The site on this hemerythrin-like domain-containing protein posed a problem of mixed chemistry. Its helices placed small hydrophobic side chains among arginines, acidic residues and tyrosines, so a binder had to cover nonpolar surface while leaving nearby charges paired or in water. The binder was a nanobody, numbered here sequentially along its chain. All structures and effects on binding came from prediction, not from laboratory tests.

Target sequence: MTTPTAHTTRPDTREMVVVHNCFRRQFAALPALVRRVPAGDTARAGEVVTFFEELATALHHHHSSEDDLLWPKLLDRAPTDAALVLRMEEQHERISELLSLARTQGAAFTADAVDGEPLAKTLTALSDALCEHLAEEERHILPMAEQFMTLAEWQEMGDRGRASIPKDRLLVFLGFILQGATPEERRMFLSEMPFAARMAWSILGRRAFRKDYRRIYRTEPAAF

Starting binder, the first baseline: QVQLVESGGGLVQAGGSLRLSCAASGSFYDAPIMGWYRQAPGKQRELVAAISSDGSTKYADSVKGRFTISRGNAKNTVYLQMNSLSVEDTAVYYCAALFIELPVGDVLESDYLYWGQGTQVTVSS

In silico complex, binder last:
């Protein structure tokens, strides 16, 4: 029997694009959320900065998963593309520096809620750097992952990403991920989750997401 | 980095029409809300029109019925059709993009993340 390249053991990297779009949407919104905090409203500043810190932690774990589980395999299995992988690592370091600066500015902002402009400017630069990095990764790295990673290795990255999210925040994060997805992308993303998780989303998740979205954005999310 | 570029400004006689265009130079995330603002000499910048991704719009009272905002098919593309122009419409017109999902009526000028450099519209009597 000929073993053709049509094996179904290859990663479907479309799931990562869906997660990337969530990061794009949420980080692009943060500058305006900061700027809308009324002067002196430390409770509201705290809510916005806490949300930023939650996103920053999730992004950090996303990048750490790639640093630990993806880059070493690509460097080993596709050495002719090493310069590309090293560029991705450099972009992760730049984003990490902007995240660190934003955390420091966020702590200062929550203390008195007087001047959010330094934080908002840093979050704008972070959003720009992130969008550039994600676009290059999607164009160049994801095809390599489909070629050089096994499905099991790819699933390990997904599992690590899910494990990095606090259990009481999983449904809310799923809501943010699905919000930015097309109907087809939602079906694909949900189909890769365990049945119990899909049931939890259908029963509880929409309500949990809508509640947290209203707390953060002070408006109703679009239906999906 | 997203950059917004306006075009279509110029000199027009009162009663005339212009169509302003705005496009992003990048292929980044599409903005939930885009808007047009204007600033006449010596005046504060003011909203002209805004449009959300679902097509909801808001207009300044001074332009209702005369101006129409619309989105293009390309990401971060917005138009302003300006009819029945008068001298009071003379201003620099700015395109802006906002990256929060809000009802268009709840948007503040300070919410907009990116602004264009502006295009001059001059209406002669």
């Amino acid at each position: 029997m000929t073993t053709p390249t049509a094996h179904t053991t290859r990663p479907d990297t479309r799931e990562m694009v869906v997660v990337h779009n969530c990061f794009r949407r949420q980080f692009a919104a943060l500058p305006a959320l900061v700027r809308r905090v009324p002067a002196g409203d430390t409770a509201r500043a705290g809510e916005v900065v806490t949300f930023f810190e939650e996103l920053a932690t999730a992004l950090h774990h996303h990048h750490s998963s790639e640093d630990d589980l993806l880059w070493p395999k690509l460097l080993d299995r596709a050495p002719t593309d090493a310069a590309l992988v090293l560029r991705m690592e450099e972009q992760h370091e730049r984003i990490s520096e902007l995240l660190s600066l934003a955390r420091t500015q966020g702590a200062a902002f929550t203390a008195d809620a007087v001047d959010g402009e330094p934080l908002a400017k840093t979050l704008t630069a972070l959003s720009d750097a992130l969008c550039e990095h994600l676009a290059e990764e999607e164009r160049h790295i994801l095809p390599m992952a489909e070629q050089f990673m096994t499905l099991a290795e790819w699933q390990e990255m997904g599992d690590r990403g899910r494990a990095s999210i606090p259990k009481d925040r999983l449904l809310v994060f799923l809501g943010f991920i699905l919000q930015g997805a097309t109907p087809e992308e939602r079906r694909m993303f949900l189909s890769e989750m365990p049945f119990a998780a899909r049931m939890a989303w259908s029963i509880l998740g929409r309500r949990a997401f809508r509640k947290d979205y209203r707390r953060i954005y002070r408006t109703e999310p679009a239906a999906f | 980095q997203v950059q917004l570029v306006e075009s279509g400004g110029g000199l027009v006689q009162a009663g005339g029409s212009l169509r302003l265009s705005c496009a992003a130079s990048g292929s980044f995330y599409d903005a939930p809300i885009m808007g047009w603002y204007r600033q006449a000499p010596g005046k504060q910048r003011e909203l002209v029109a805004a449009i959300s991704s679902d097509g909801s719009t808001k207009y300044a009272d001074s332009v209702k019925g005369r101006f129409t905002i619309s989105r293009g098919n390309a990401k971060n593309t917005v138009y302003l059709q300006m009819n029945s122009l008068s001298v009071e419409d003379t201003a620099v017109y700015y395109c802006a993009a906002l990256f929060i999902e809000l009802p268009v009526g709840d948007v503040l000028e300070s919410d907009y993340l990116y602004w264009g450099q502006g295009t001059q519209v001059t209406v002669s009597s």

## Design 1

Leu102Asn and Ser110Asp altered the binder's CDR3 loop, where Leu102 had rested on target Thr219 and Ser110 had grazed target Arg35. The pair appeared to impair predicted binding severely and was dropped. No reliable pose emerged, so the contacts could not show whether losing a hydrophobic side chain or adding a charge was responsible.

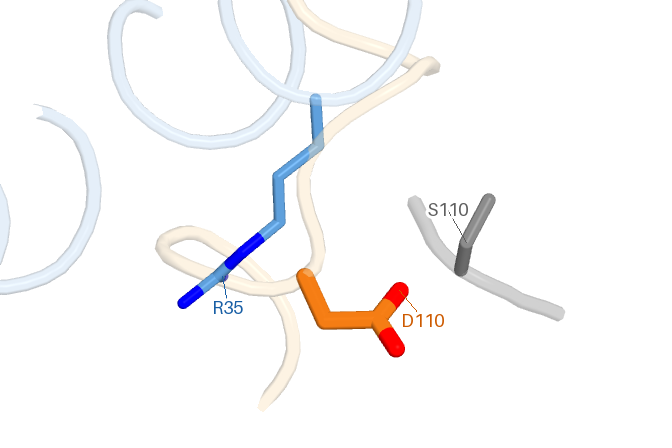
Ser110Asp overlaid on the earlier pose near target Arg35, with the old side chain gray, the new one orange and target residues blue. Each close-up shows one of several predicted models, with close polar atoms joined by dashes; only those that persist from model to model count as bonds in the text.

## Design 2

Phe99Ile, Leu102Asp and Leu113Gly replaced side chains that had touched, respectively, target Ala28, Thr219, and Pro31 with Thr124. This variant was predicted to bind far less tightly than the baseline, which stood. It could not be placed with confidence. Stripping nonpolar surface from several contact points at once was a plausible cause.

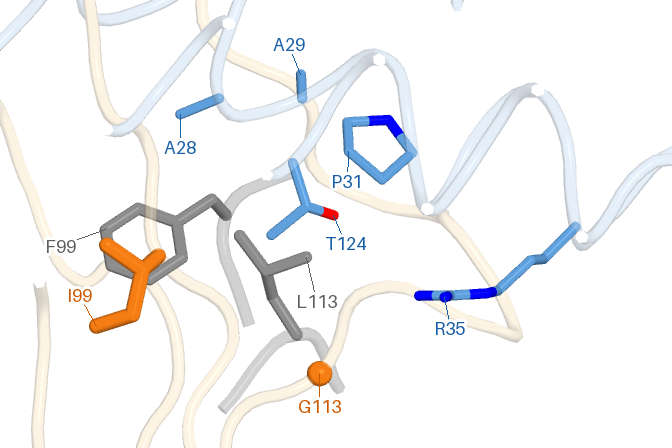
Leu113Gly and Phe99Ile overlaid on the earlier pose, with target Ala28, Pro31 and Thr124.

## Design 3

Phe28Tyr and Ala31Ser each added a hydroxyl to CDR1. Binder Phe28 had leaned on target Cys131, while Ala31 had no steady partner. The binder showed a computed gain in affinity and became the baseline.

Tyr28 kept target Cys131 and also reached Arg24 and Ala135, although binder Leu102 loosened from target Thr219. Ser31 stayed unengaged, suggesting that the tyrosine's wider contact helped, but the changes were not tested separately.

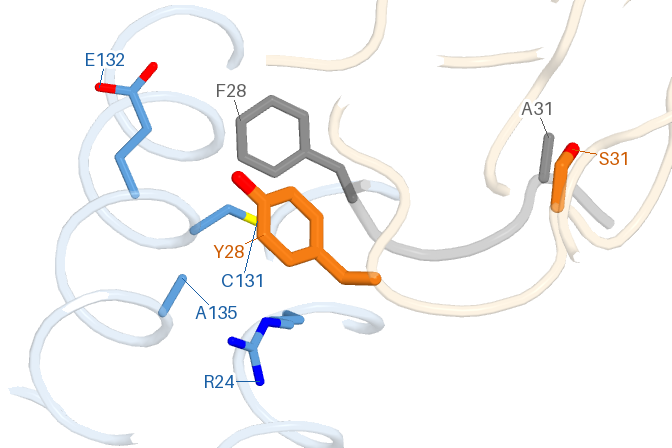
Phe28Tyr and Ala31Ser with target Arg24, Cys131, Glu132 and Ala135.

## Design 4

Phe99Met came with Leu102His. Binder Phe99 had covered target Ala28 and shared a backbone hydrogen bond with Ala29, while Leu102 had only brushed target Arg36 and Thr219. The variant was predicted to lose much of its affinity and was set aside. With no dependable pose, the missing phenyl ring and the more polar histidine both remained possible causes.

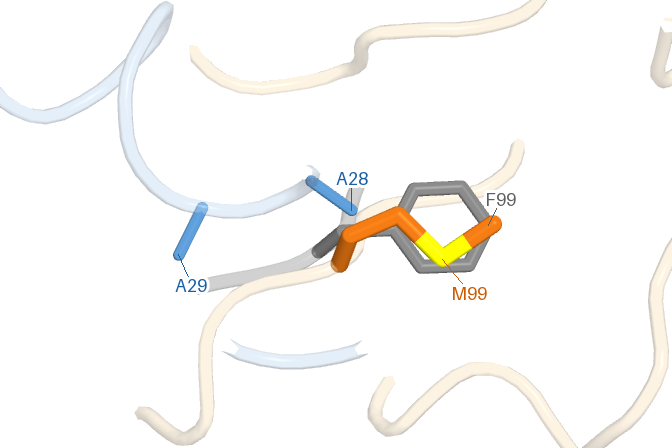
Phe99Met beside target Ala28 and Ala29.

## Design 5

The changes were Tyr28Phe, Ile100Val and Leu102Gln. Binder Tyr28 had met target Arg24, Cys131 and Ala135; Ile100 had sat against target Ala32, Leu33 and Tyr217; and Leu102 had skimmed target Arg36 and Thr219. Modelled binding fell far short of the baseline, which was retained.

The pose was again uncertain. Every polar replacement of Leu102 had accompanied a large loss, hinting that the loop needed a nonpolar residue there, though other changes were always present.

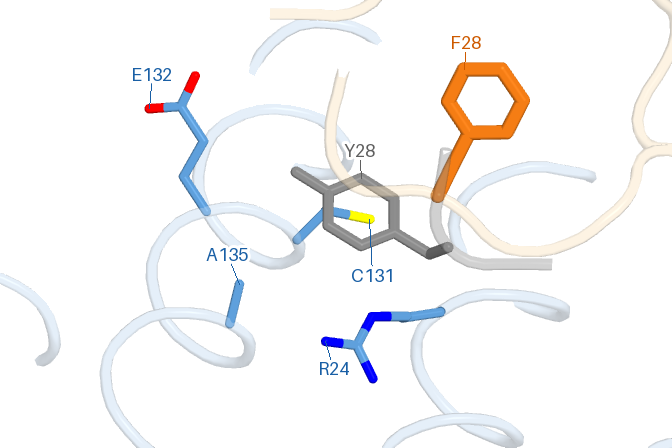
Tyr28Phe overlaid on the earlier pose, with target Arg24, Cys131 and Ala135.

## Design 6

Tyr29Phe removed a hydroxyl from a ring lying against target Arg24 and Arg25, and Leu108Arg replaced a leucine touching target Arg36. Together they appeared to improve predicted binding, and both were carried forward.

Phe29 kept both arginines and added target Ala28, whose methyl group may have suited the less polar ring. Binder Arg108 lay against target Arg36 despite their like charges. Arginines can stack their flat ends, which might explain why this was tolerated.

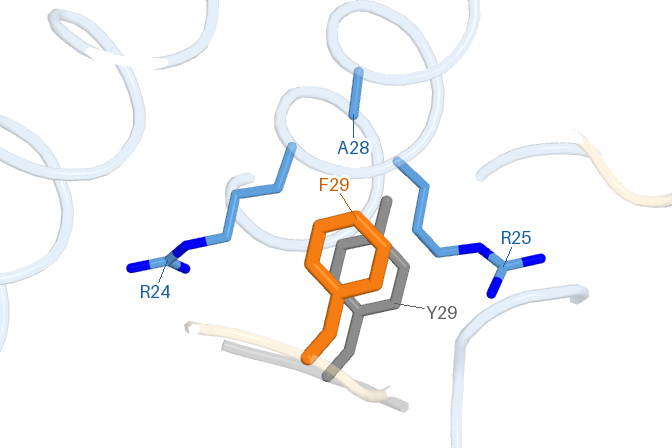
Tyr29Phe with target Arg24, Arg25 and Ala28.

## Design 7

Leu102Val, Gly105Asp and Leu113Ala all fell in CDR3. Leu102 had by now settled against target Arg36, Gly105 had no lasting contact, and Leu113 had touched target Pro31 and Thr124. This variant was predicted to bind more tightly and became the baseline.

Val102 kept target Arg36, Asp105 stayed free, and Ala113 met target Ala28 in a shifted pose. Binder Asp30 gained a backbone hydrogen bond with target Arg25, and Phe99 and Ile100 reached target Ala29. Meanwhile, binder Gln1 left target Asp128, and Tyr28 left target Cys131 and Ala135. The smaller side chains at 102 and 113 may have allowed this reseating.

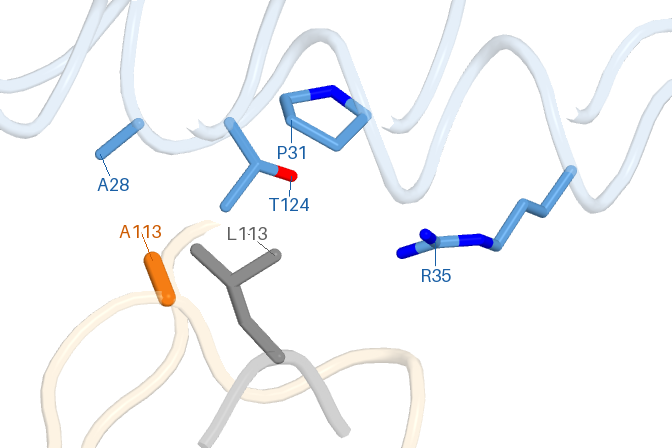
Leu113Ala with target Ala28, Pro31, Arg35 and Thr124.

## Design 8

Val107Ile enlarged a residue that had grazed target Arg36, and Tyr114Leu removed a ring from target Ala28 and Cys131. The binder showed a computed loss in affinity, so neither change was kept.

Neither new side chain held a steady contact. The pose moved, restoring some CDR1 packing but breaking the hydrogen bond between binder Asp30 and target Arg25. Leucine probably lacked the reach of the tyrosine.

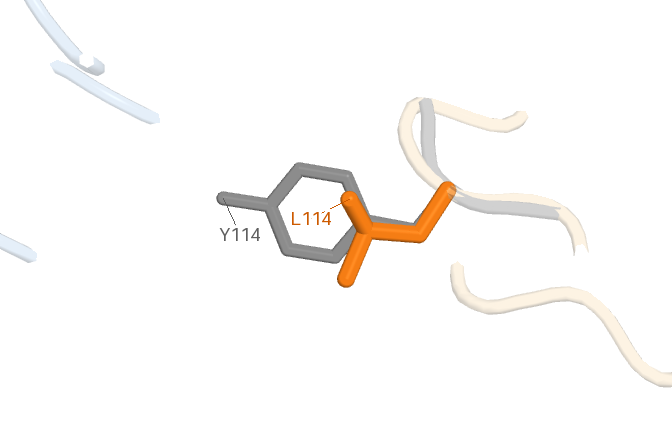
Tyr114Leu, with the old binder overlaid on the new pose and no target residue near enough to draw.

## Design 9

Asp30Tyr, Leu98Ala and Val107Ile came together. Binder Asp30 had made the backbone hydrogen bond with target Arg25, Leu98 had no stable partner, and Val107 had brushed target Arg36. The variant was expected to lose affinity and was discarded.

Tyr30 and Ala98 made no steady contact, and Ile107 remained marginal. Binder Ile100 lost target Ala29 and Tyr114 lost target Cys131, suggesting a disturbance beyond the changed positions.

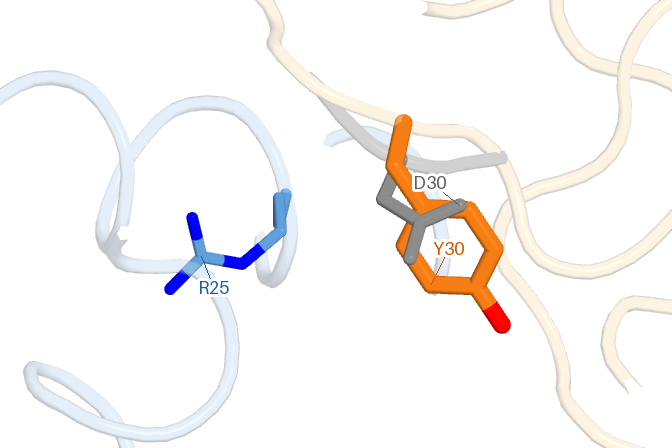
Asp30Tyr near target Arg25.

## Design 10

Asp30Tyr and Val107Ile were made with Leu98 intact, replacing the residues that had bonded to target Arg25 and skimmed target Arg36. Predicted binding underperformed the baseline by a wide margin, and the pair was dropped.

Tyr30 found no partner, and Ile107 still only skimmed the arginine. Binder Ile100 gained target Tyr217, but Ala113 and Tyr114 lost target Ala28 and Cys131, respectively. Comparison with design 9 suggested that Leu98Ala had softened the loss there.

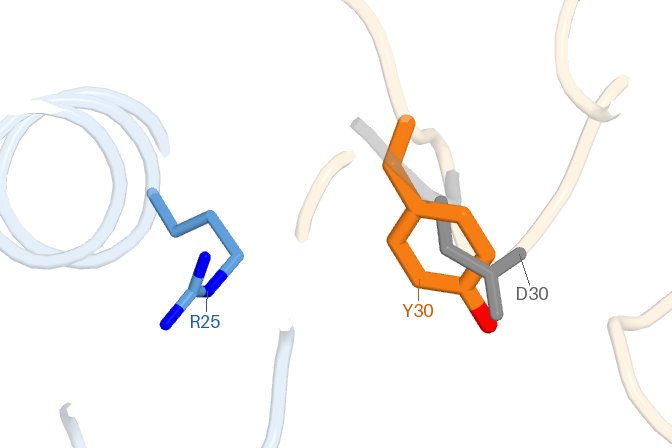
Asp30Tyr shown with target Arg25.

## Design 11

The changes were Tyr28Arg, Ile100Leu and Tyr114Arg. Binder Tyr28 had rested on target Thr182; Ile100 on target Ala29, Ala32, Leu33 and Arg36; and Tyr114 on target Ala28 and Cys131. The combination appeared to impair modelled binding, leaving the baseline in place.

In a shifted pose, Arg28 formed a salt bridge with target Glu138 but lay against the like-charged Arg24, and Arg114 paired with target Asp128. Leu100 touched target Ala32, Leu33 and Tyr217. The salt bridges apparently did not repay the packing lost around target Ala28 and Ala29.

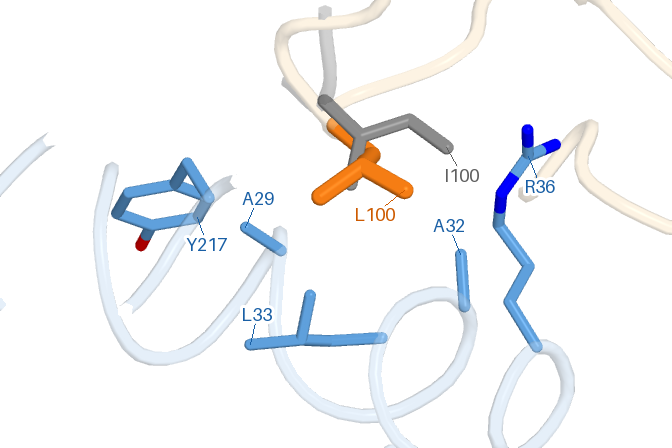
Ile100Leu among target Ala29, Ala32, Leu33, Arg36 and Tyr217.

## Design 12

Asp30Tyr and Leu98Ala were made as a pair. Of the old residues, only Asp30 had engaged the target, through the backbone bond with Arg25. This variant was predicted to bind less tightly than the baseline and was not kept.

Tyr30 merely grazed target Arg25, Ala98 stayed out of contact, and binder Tyr114 lost target Cys131. The new ring seemed to offer little in exchange for the hydrogen bond.

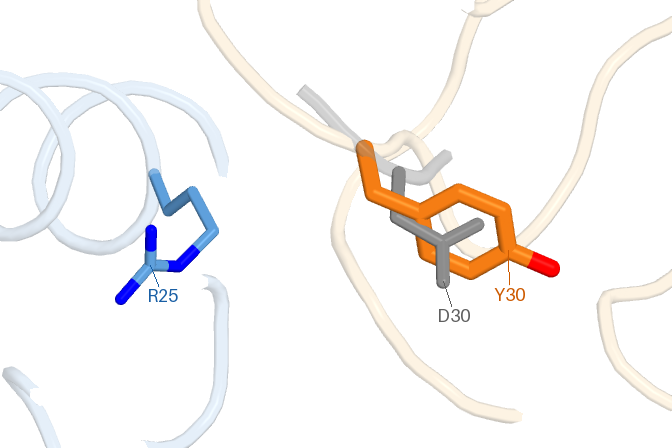
Asp30Tyr beside target Arg25.

## Design 13

Tyr28Trp enlarged the ring that had touched target Thr182, and Arg108Glu reversed the charge lying against target Arg36. The binder showed a predicted loss in affinity, and the baseline stood.

Trp28 spread over target Asn21, Arg24, Arg25 and Cys131, while binder Tyr114 traded that cysteine for a hydrogen bond to target Ser127. Glu108 hardly reached target Arg36 and formed no salt bridge. Packing there may have mattered more than charge, or the bulky indole may have displaced Tyr114.

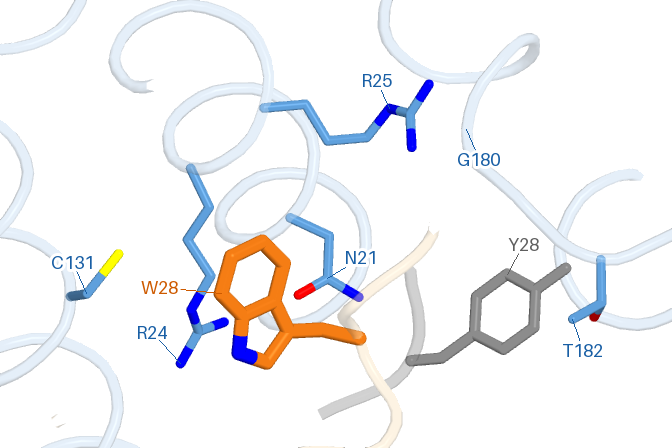
Tyr28Trp with target Asn21, Arg24, Arg25, Cys131 and Thr182.

## Design 14

Tyr28Phe, Asp30Tyr and Arg108Leu replaced the binder's partners for target Thr182, Arg25 and Arg36, respectively. The variant was computed to lose affinity and was set aside.

Only glancing contacts remained at these positions: Phe28 with target Asn21, Tyr30 with target Arg25 and Ala222, and Leu108 with target Arg36. This general loosening was the likely cause.

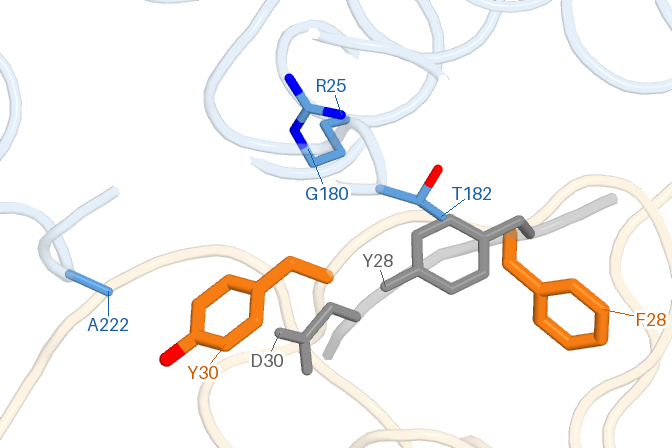
Tyr28Phe and Asp30Tyr with target Arg25, Gly180, Thr182 and Ala222.

## Design 15

Asp30Tyr and Asp106Ser removed aspartates that had made backbone hydrogen bonds with target Arg25 and Arg36, respectively. Predicted binding fell far below the baseline, and neither change was retained.

Ser106 preserved its backbone bond and Tyr30 lay against target Arg25 and Ala222, but binder Arg108 lost its packing with target Arg36. Removing negative charge near an arginine-rich surface may have added to the cost.

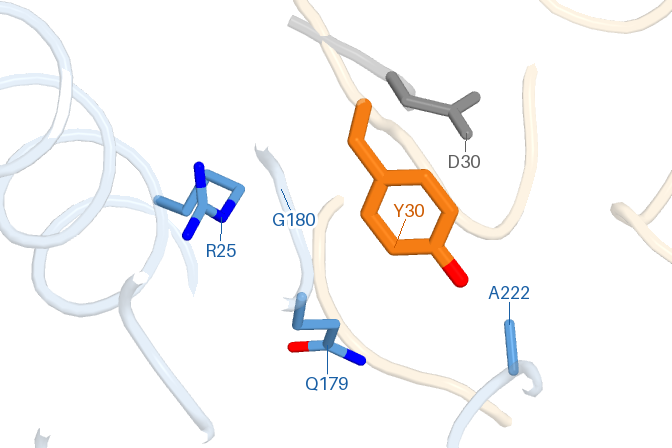
Asp30Tyr with target Arg25, Gln179, Gly180 and Ala222.

## Design 16

Asp30Tyr, Pro32Ala and Leu98Ala were combined. Binder Asp30 had held the backbone bond with target Arg25, whereas Pro32 and Leu98 had no steady target contact. The changes appeared to improve predicted binding, and all were kept.

Tyr30 now lay on the target's Ala181, Thr182 and Pro183, and binder Ser31 met target Gly180. Binder Ile100 and Glu101 gained target Tyr217 while giving up Ala29 and Thr219, respectively, and binder Ala113 left target Ala28.

Neither new alanine held a contact, yet Pro32Ala was the only difference from design 12, so it turned a loss into a gain in this background. Proline restricts the backbone, and removing it probably let CDR1 bring Tyr30 to a new patch.

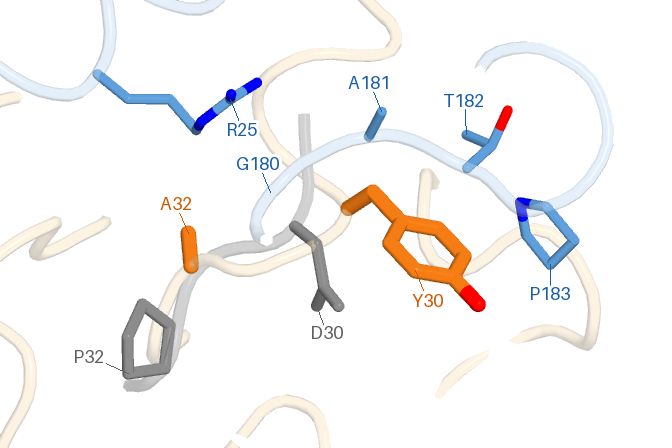
Asp30Tyr and Pro32Ala with target Arg25, Gly180, Ala181, Thr182 and Pro183.

## What the predictions favored

Design 16 was the best overall, with predicted binding far better than the start. It carried Phe28Tyr, Tyr29Phe, Asp30Tyr, Ala31Ser, Pro32Ala, Leu98Ala, Leu102Val, Gly105Asp, Leu108Arg and Leu113Ala, and its interface was modelled with confidence.

Final sequence: QVQLVESGGGLVQAGGSLRLSCAASGSYFYSAIMGWYRQAPGKQRELVAAISSDGSTKYADSVKGRFTISRGNAKNTVYLQMNSLSVEDTAVYYCAAAFIEVPVDDVRESDYAYWGQGTQVTVSS

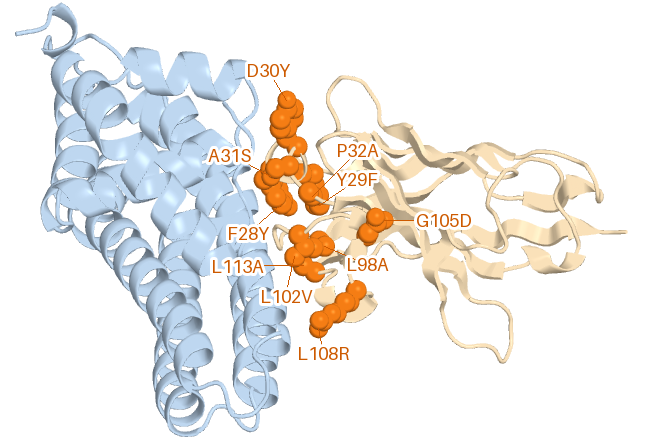
The final complex, with the target pale blue, the binder pale orange and side chains that differ from the start as orange spheres.

The predictions favored a hydrophobic center in CDR3, with aromatic Phe99 over target Arg25, Ala28 and Ala29, and branched Ile100 against target Ala32, Leu33, Arg36 and Tyr217. Polar contacts surrounded it. Target Arg36 took a salt bridge from binder Asp111, a backbone hydrogen bond from Asp106 and packing from Arg108. Binder Glu101 and Tyr114 hydrogen-bonded to target Tyr213 and Ser127, respectively.

In CDR1, the favored arrangement had Ser27 hydrogen-bonded to target Asn21 and Glu185, Tyr28 against target Asn21 and Arg24, and Tyr30 along target residues 181 to 183. That last tyrosine was part of a gain only with alanine at binder position 32.

The predictions disfavored designs with a polar residue at binder position 102, replacements for Phe99, Ile100 or Tyr114, anything tried in place of Tyr28, or Tyr30 with Pro32 still present. Because the changes came in groups, most of these preferences remained inferences about combinations.